# A nanobody against Immunity protein 74

The starting design was a nanobody (VHH) that lay along an edge strand of bacterial Immunity protein 74.

Target sequence: MKITGTSSYILIEVDNKVVKVQGELLVNGFAAYTDTMKNWEPPHEKEVIDSAMKQKIIQEALDYTKDFQFKIEFV

Starting design: EVQLVESGGGLVQPGRSLTLSCAASGFAVSTYLMGWYRQAPGKQRELVAAIEGFIIIFADSVKGRFTISRDNAKNSIYLQMNSLRPEDTALYYCAALNTTLGREYWGQGTQVTVSS

Predicted starting complex, target first:
């Protein structure tokens, strides 16, 4: 799993698809706004991220970062 | 003893590139949130880039121009700075953060000056 971003968003790569999640950079992490997880980034932008996929992405990101200093809070 | 030693700063013309290096001793870079920060005269220190695992964060002002990497075997991180601008002029610090252990380490900084 790859996670990149800036102060206002992160890009989460899952299975060669990317979702852009808006949020706020924190001192040791990022607060990710889950209601902004709607579509994959190009070239997969026509695919909607449904509730099941959203939860899968969230769980995979939490599992990936569980022992990291950088924490993602999905809100 | 913990040390972070930055190198690679200098005077360069706008549009050119520099690579900064930070060698760590006394801890493993793989267990910390590692980062580059910069401070220009009269300004507050600001994040430039951070790396932990495959997580990479950039300041908006440098995204697309700078890249960050980690070499665990050399216990080092690097900042590749491309398309340098005069506003990138600052003292660049390497930093390591482990909030679980309550540890925060800083290097002494390396000066980058971008001027015609």
């Amino acid at each position: 799993m790859k996670i990149t971003g800036t102060s206002s968003y992160i890009l989460i790569e899952v299975d060669n698809k990317v979702v852009k999640v808006q949020g706020e950079l924190l001192v040791n992490g990022f607060a990710a706004y889950t209601d902004t997880m709607k579509n994959w980034e190009p070239p997969h932008e026509k695919e909607v991220i449904d509730s099941a996929m959203k939860q899968k992405i969230i769980q995979e990101a939490l599992d990936y970062t569980k022992d990291f200093q950088f924490k993602i809070e999905f809100v | 003893e913990v040390q972070l030693v930055e190198s690679g700063g200098g005077l360069v013309q706008p549009g050119r590139s520099l690579t900064l290096s930070c060698a760590a001793s006394g801890f493993a870079v793989s267990t910390y949130l590692m980062g580059w920060y910069r401070q220009a005269p009269g300004k507050q220190r600001e994040l430039v880039a951070a790396i932990e695992g495959f997580i990479i964060i950039f300041a908006d002002s440098v995204k697309g121009r700078f890249t960050i990497s980690r070499d665990n075997a050399k216990n080092s991180i690097y900042l590749q700075m491309n398309s340098l601008r005069p506003e990138d002029t600052a003292l660049y610090y390497c930093a390591a953060l482990n909030t679980t252990l309550g540890r925060e380490y800083w290097g002494q900084g390396t000066q980058v000056t971008v001027s015609s």

Residues are numbered sequentially along each chain, not by an antibody scheme. Every structure, and every gain, loss or tie, was estimated by computation rather than measured.

In the binder's CDR2, the backbones of Phe54, Ile56 and Phe58 paired with target Ile3 and Gly5. Binder Leu33, Ile55 and Ile57 gathered around target Phe70, while binder Glu52 hydrogen-bonded to the loop carrying it. CDR3 engaged target Gln69, and the binder's framework residues Asp60 and Lys63 met target Thr6.

## F58W

The first mutant enlarged binder Phe58, whose backbone paired with target Gly5, to tryptophan. It ranked worse than the start. No reliable pose emerged, so it is only a guess that the larger ring fitted poorly beside the strand.

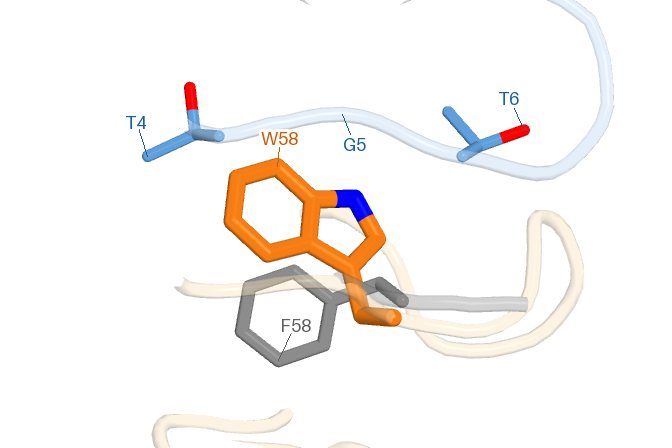
F58W beside target Thr4, Gly5 and Thr6, with the old side chain gray, the new one orange and target residues blue. These views use one predicted model apiece and draw its polar contacts as dashes; a bond that most other predictions lack is treated as absent in the text.

## F54Y

Binder Phe54 rested against target Lys2 and Tyr64, with backbone hydrogen bonds to target Ile3 and Tyr64. Adding a hydroxyl left the ranking about the same. Tyrosine kept those bonds but no longer lay against Lys2, suggesting that this ring contact was worth little.

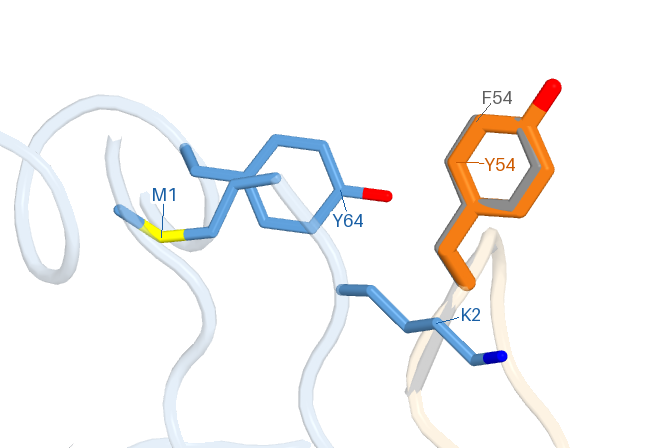
F54Y with target Met1, Lys2 and Tyr64.

## L97F

In CDR3, binder Leu97, which only grazed target Gln69, became phenylalanine. The mutant was predicted to bind more weakly and could not be placed with confidence. So marginal a contact did not explain the loss.

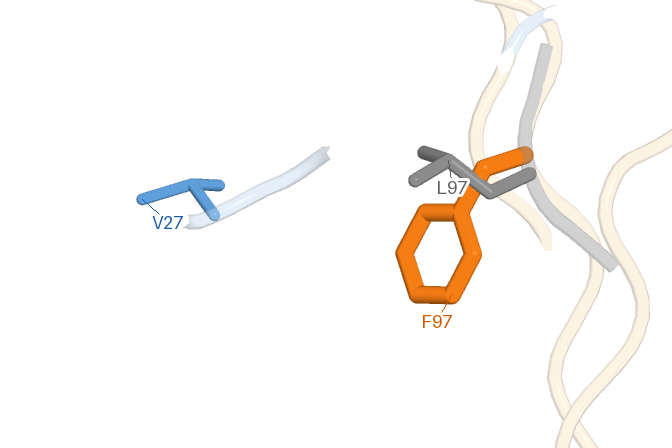
L97F near target Val27.

## E52K

Binder Glu52 lay against target Phe68 and Gln69 and hydrogen-bonded to the backbone of target Gln69 and Phe70. With lysine reversing its charge, the design ranked far worse and had no dependable pose. A carboxylate can accept hydrogen bonds from backbone NH groups, a role that lysine presumably could not fill.

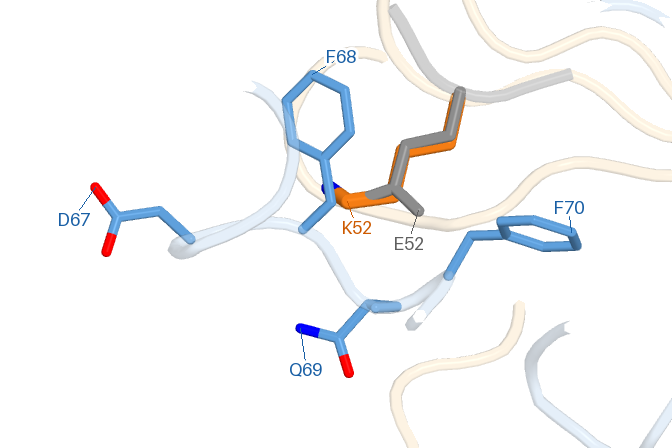
E52K laid onto the earlier design's pose, beside target Asp67, Phe68, Gln69 and Phe70.

## E52L + I56E

Leucine replaced the loop-binding Glu52 of the binder, and glutamate replaced its Ile56, which paired with target Ile3 and Gly5. Predicted binding was far weaker, and the complex was poorly defined. Losing the carboxylate at 52 could account for this, although the two mutations were not separated.

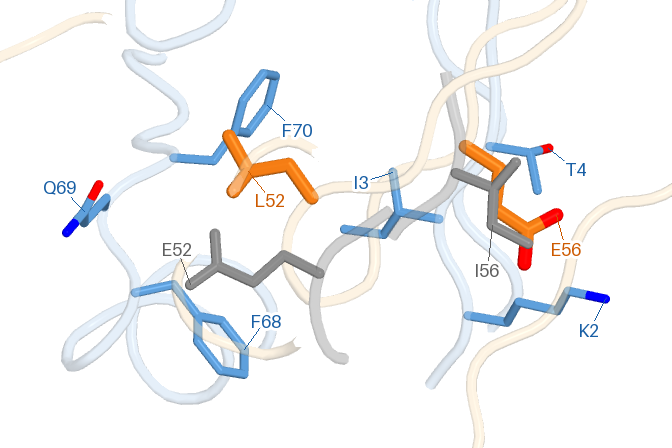
E52L + I56E with target Lys2 to Thr4 and Phe68 to Phe70.

## E52W

Tryptophan was next tried in place of binder Glu52, against the target's Phe68 to Phe70 loop. This mutant ranked far worse and gave no trustworthy pose. A broad aromatic surface apparently could not stand in for the acid's hydrogen bonds.

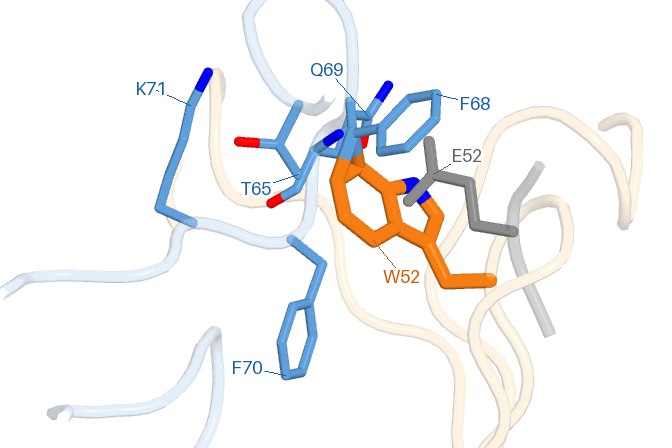
E52W among target Thr65, Phe68, Gln69, Phe70 and Lys71.

## E52F + I57F

Phenylalanine replaced both binder Glu52, at that same loop, and binder Ile57, which touched target Gly5, Thr6, Leu25 and Phe70. The pair was predicted to bind far more weakly, with no convincing placement. Since every mutant lacking the acid had fared similarly, the result said little about position 57.

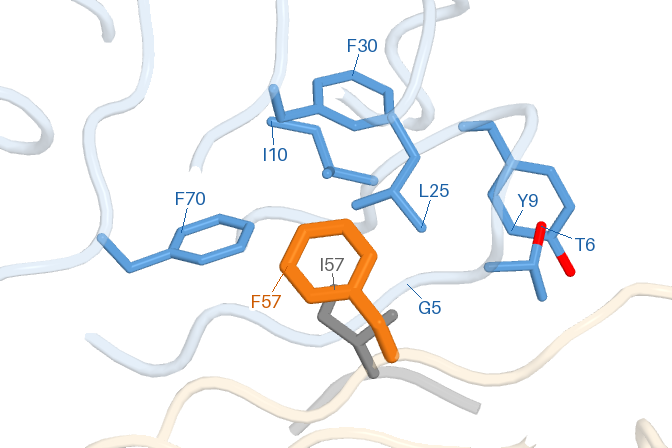
I57F with target Gly5, Thr6, Tyr9, Leu25 and Phe70.

## F54K

Lysine took the place of binder Phe54, next to target Lys2 and Tyr64. The ranking was essentially unchanged, and the start remained the best design so far. Of the old contacts, Lys54 retained only the backbone hydrogen bond to Tyr64, which implied that the ring had brought little net benefit.

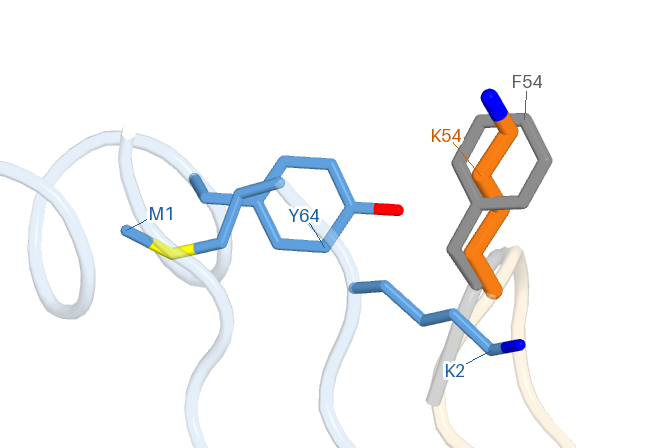
F54K beside target Met1, Lys2 and Tyr64.

## F54G

This mutation removed the side chain of binder Phe54 from its place against target Lys2 and Tyr64. The mutant ranked far better and became the best design so far. Glycine kept the backbone hydrogen bonds to target Ile3 and Tyr64 and added nothing, so contacts did not explain the gain. Glycine allows backbone angles that strain other residues, and it may have relaxed the CDR2 turn.

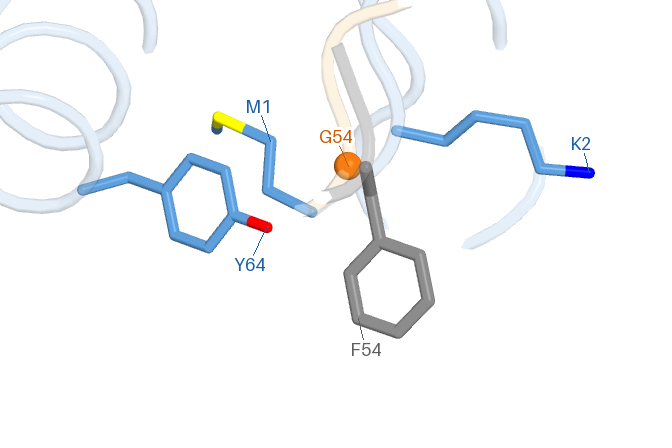
F54G with target Met1, Lys2 and Tyr64.

## G53S + G54H

Binder Gly53, which brushed target Tyr64 and Phe68, became serine, and binder Gly54, bonded to target Ile3 and Tyr64, became histidine. Against the new best design, predicted binding was far weaker. Both new residues nevertheless hydrogen-bonded to Tyr64, with serine touching Phe68 and histidine target Lys2, while binder Ile57 left target Leu25. Strain in a turn deprived of both glycines may have outweighed the added contacts.

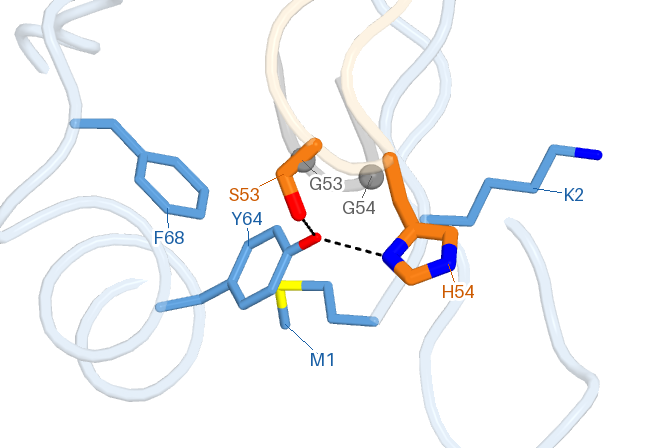
G53S + G54H near target Met1, Lys2, Tyr64 and Phe68.

## G53F + F58Q

Phenylalanine replaced binder Gly53, near target Tyr64 and Phe68, and glutamine replaced binder Phe58, opposite target Gly5. The combination ranked far worse. Phe53 leaned on Phe68 and Gln58 kept the strand pairing, but binder Ile55 lost target Ile3 and binder Lys63 lost target Thr6. Either mutation could have shifted the strand.

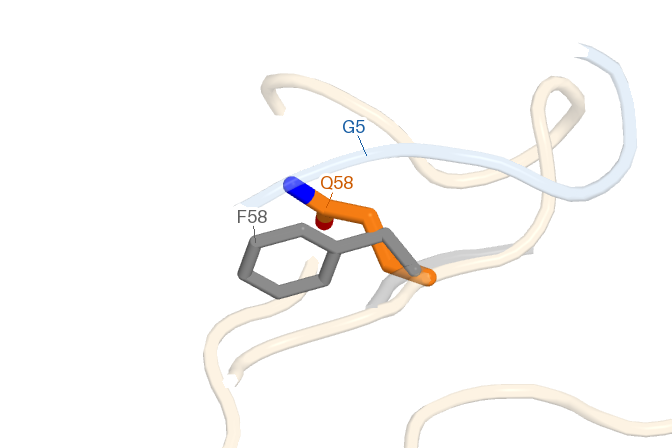
F58Q beside target Gly5.

## E52D

Shortening binder Glu52 to aspartate kept the charge that faced the backbone of target Gln69 and Phe70. The mutant ranked worse. Its hydrogen bonds survived, and new contacts included binder Ile55 with target Thr65, but binder Ile57 and Lys63 parted from target Leu25 and Thr6. The shorter acid probably reached the loop at some cost to the fit elsewhere.

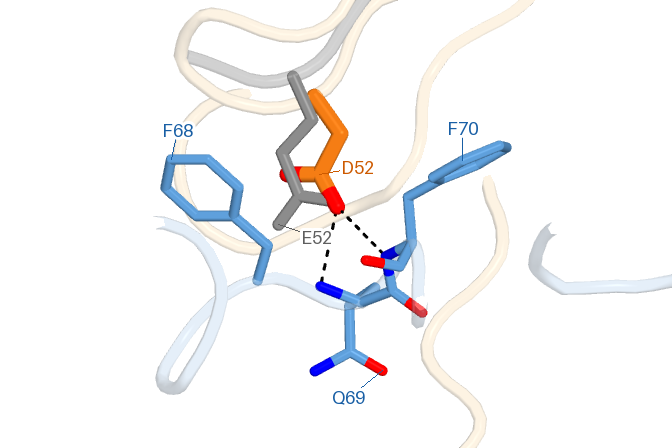
E52D against target Phe68, Gln69 and Phe70.

## G54D

Aspartate was substituted for binder Gly54, whose backbone bonded to target Ile3 and Tyr64. Weaker binding was predicted. The bond to Ile3 disappeared, as did the contact of binder Ile57 with target Leu25, consistent with a turn that sat most easily with glycine.

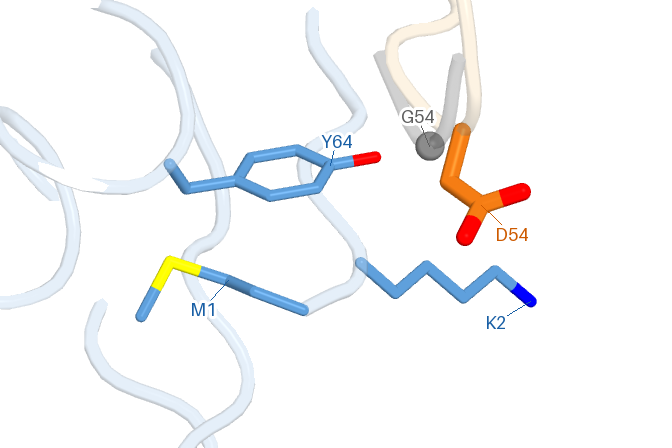
G54D with target Met1, Lys2 and Tyr64.

## G54T + I56F

Binder Gly54 and Ile56, both paired through their backbones with the target's edge strand, became threonine and phenylalanine. This mutant ranked about level with the best design so far and was not kept. Both residues touched target Lys2, and threonine added hydrogen bonds to target Met1 and Tyr64. These additions may have offset the cost of losing glycine.

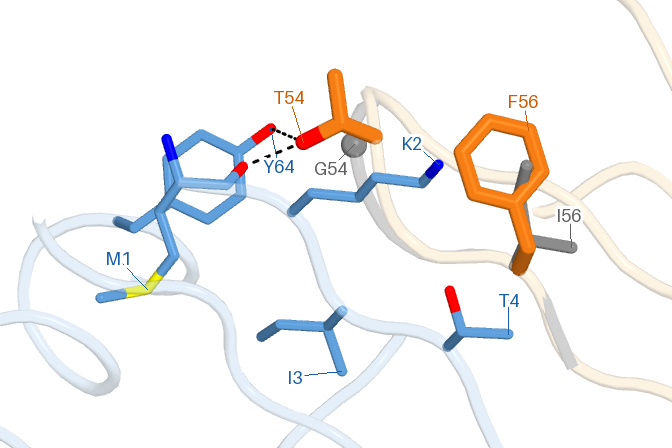
G54T + I56F beside target Met1 to Thr4 and Tyr64.

## Y32L

In CDR1, binder Tyr32, which had no lasting contact with the target, was changed to leucine. The mutant was predicted to bind more tightly, and Y32L was carried forward with F54G. Leu32 settled against target Gln69, while binder Asn98 let go of that residue and binder Thr100 lost a hydrogen bond to it. The smaller side chain may have fitted more snugly, and exposed hydrogen bonds are often cheap to lose because water replaces them.

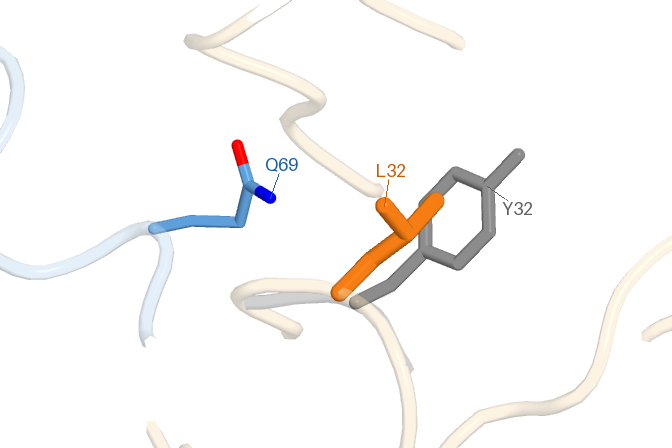
Y32L next to target Gln69.

## I56F + E104F

Phenylalanine replaced binder Ile56, paired with target Ile3 and Gly5, and binder Glu104, which had no regular target partner. The mutant ranked better, and both mutations were kept. Phe56 preserved the pairing and lay against target Lys2, Phe104 reached target Val27, and binder Phe58 gained target Thr4. Binder Ile57 lost target Thr6, and binder Thr100 its backbone bond to target Gln69. Added nonpolar contact probably helped, but neither mutation was tested alone.

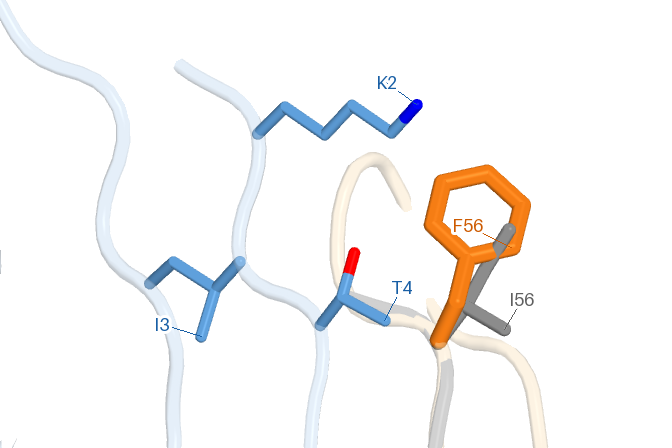
I56F with target Lys2, Ile3 and Thr4.

## F58E

Binder Phe58, now touching target Thr4 as well as pairing with target Gly5, became glutamate. Binding was predicted to weaken. The backbone bond held, but residue 58 lost Thr4, and binder Phe56 moved there from target Lys2. A charged side chain probably covered this face of the strand less well than the ring.

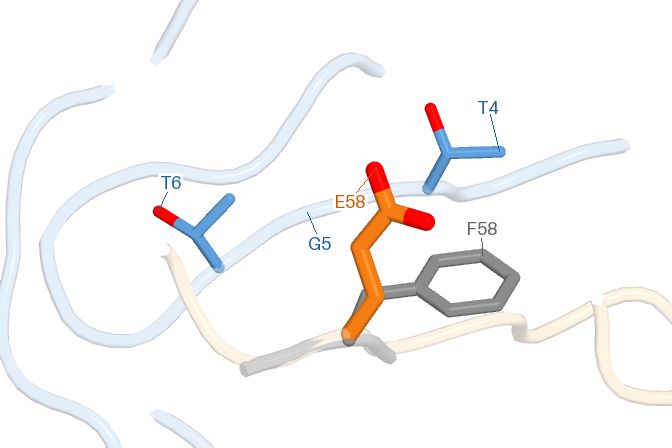
F58E near target Thr4, Gly5 and Thr6.

## I55F

Binder Ile55, nestled among target Ile3, Phe68 and Phe70, was enlarged to phenylalanine. The mutant ranked far worse, and its pose was uncertain. This hydrophobic pocket was probably too tight for a rigid ring.

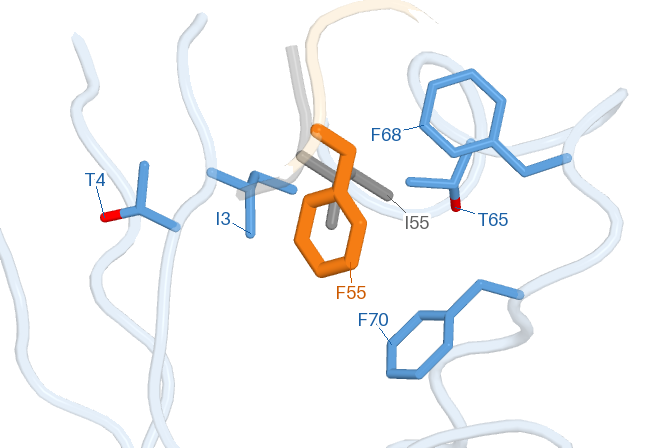
I55F among target Ile3, Thr4, Thr65, Phe68 and Phe70.

## Y32L + F54G + I56F + E104F

The best design overall carried these four mutations. It ranked far better than the start, and its interface was predicted with confidence.

Final design: EVQLVESGGGLVQPGRSLTLSCAASGFAVSTLLMGWYRQAPGKQRELVAAIEGGIFIFADSVKGRFTISRDNAKNSIYLQMNSLRPEDTALYYCAALNTTLGRFYWGQGTQVTVSS

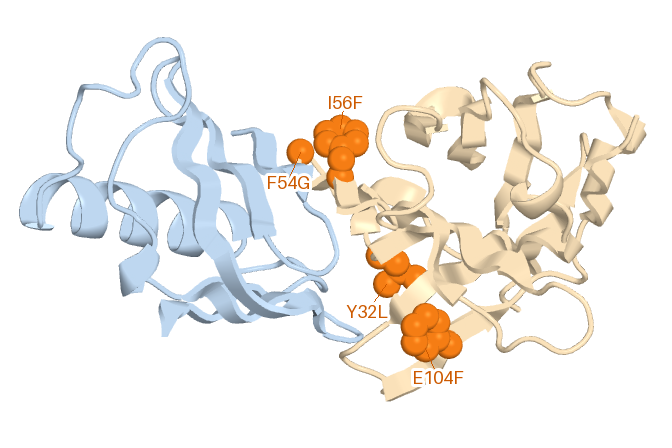
The final complex, with the target pale blue, the binder pale orange and the side chains that differ from the start as orange spheres.

## What the target wants from a binder

The predictions favored a CDR2 that paired its backbone with target Ile3 and Gly5 and offered Glu52 to the backbone of target Gln69 and Phe70. Aspartate was a poorer substitute there, and every mutant without an acid ranked far worse. Beside this anchor, aliphatic binder residues Leu33, Ile55 and Ile57 covered the hydrophobic surface around target Phe70.

Elsewhere in the binder, the predictions favored glycine at 54, leucine at 32, phenylalanine at 58, and phenylalanines at 56 and 104 taken together. Gly53 seemed worth keeping, although it was changed only alongside other residues. They disfavored phenylalanine at 55 or 97, tryptophan or glutamate at 58, and trading both glycines of the turn for extra contacts.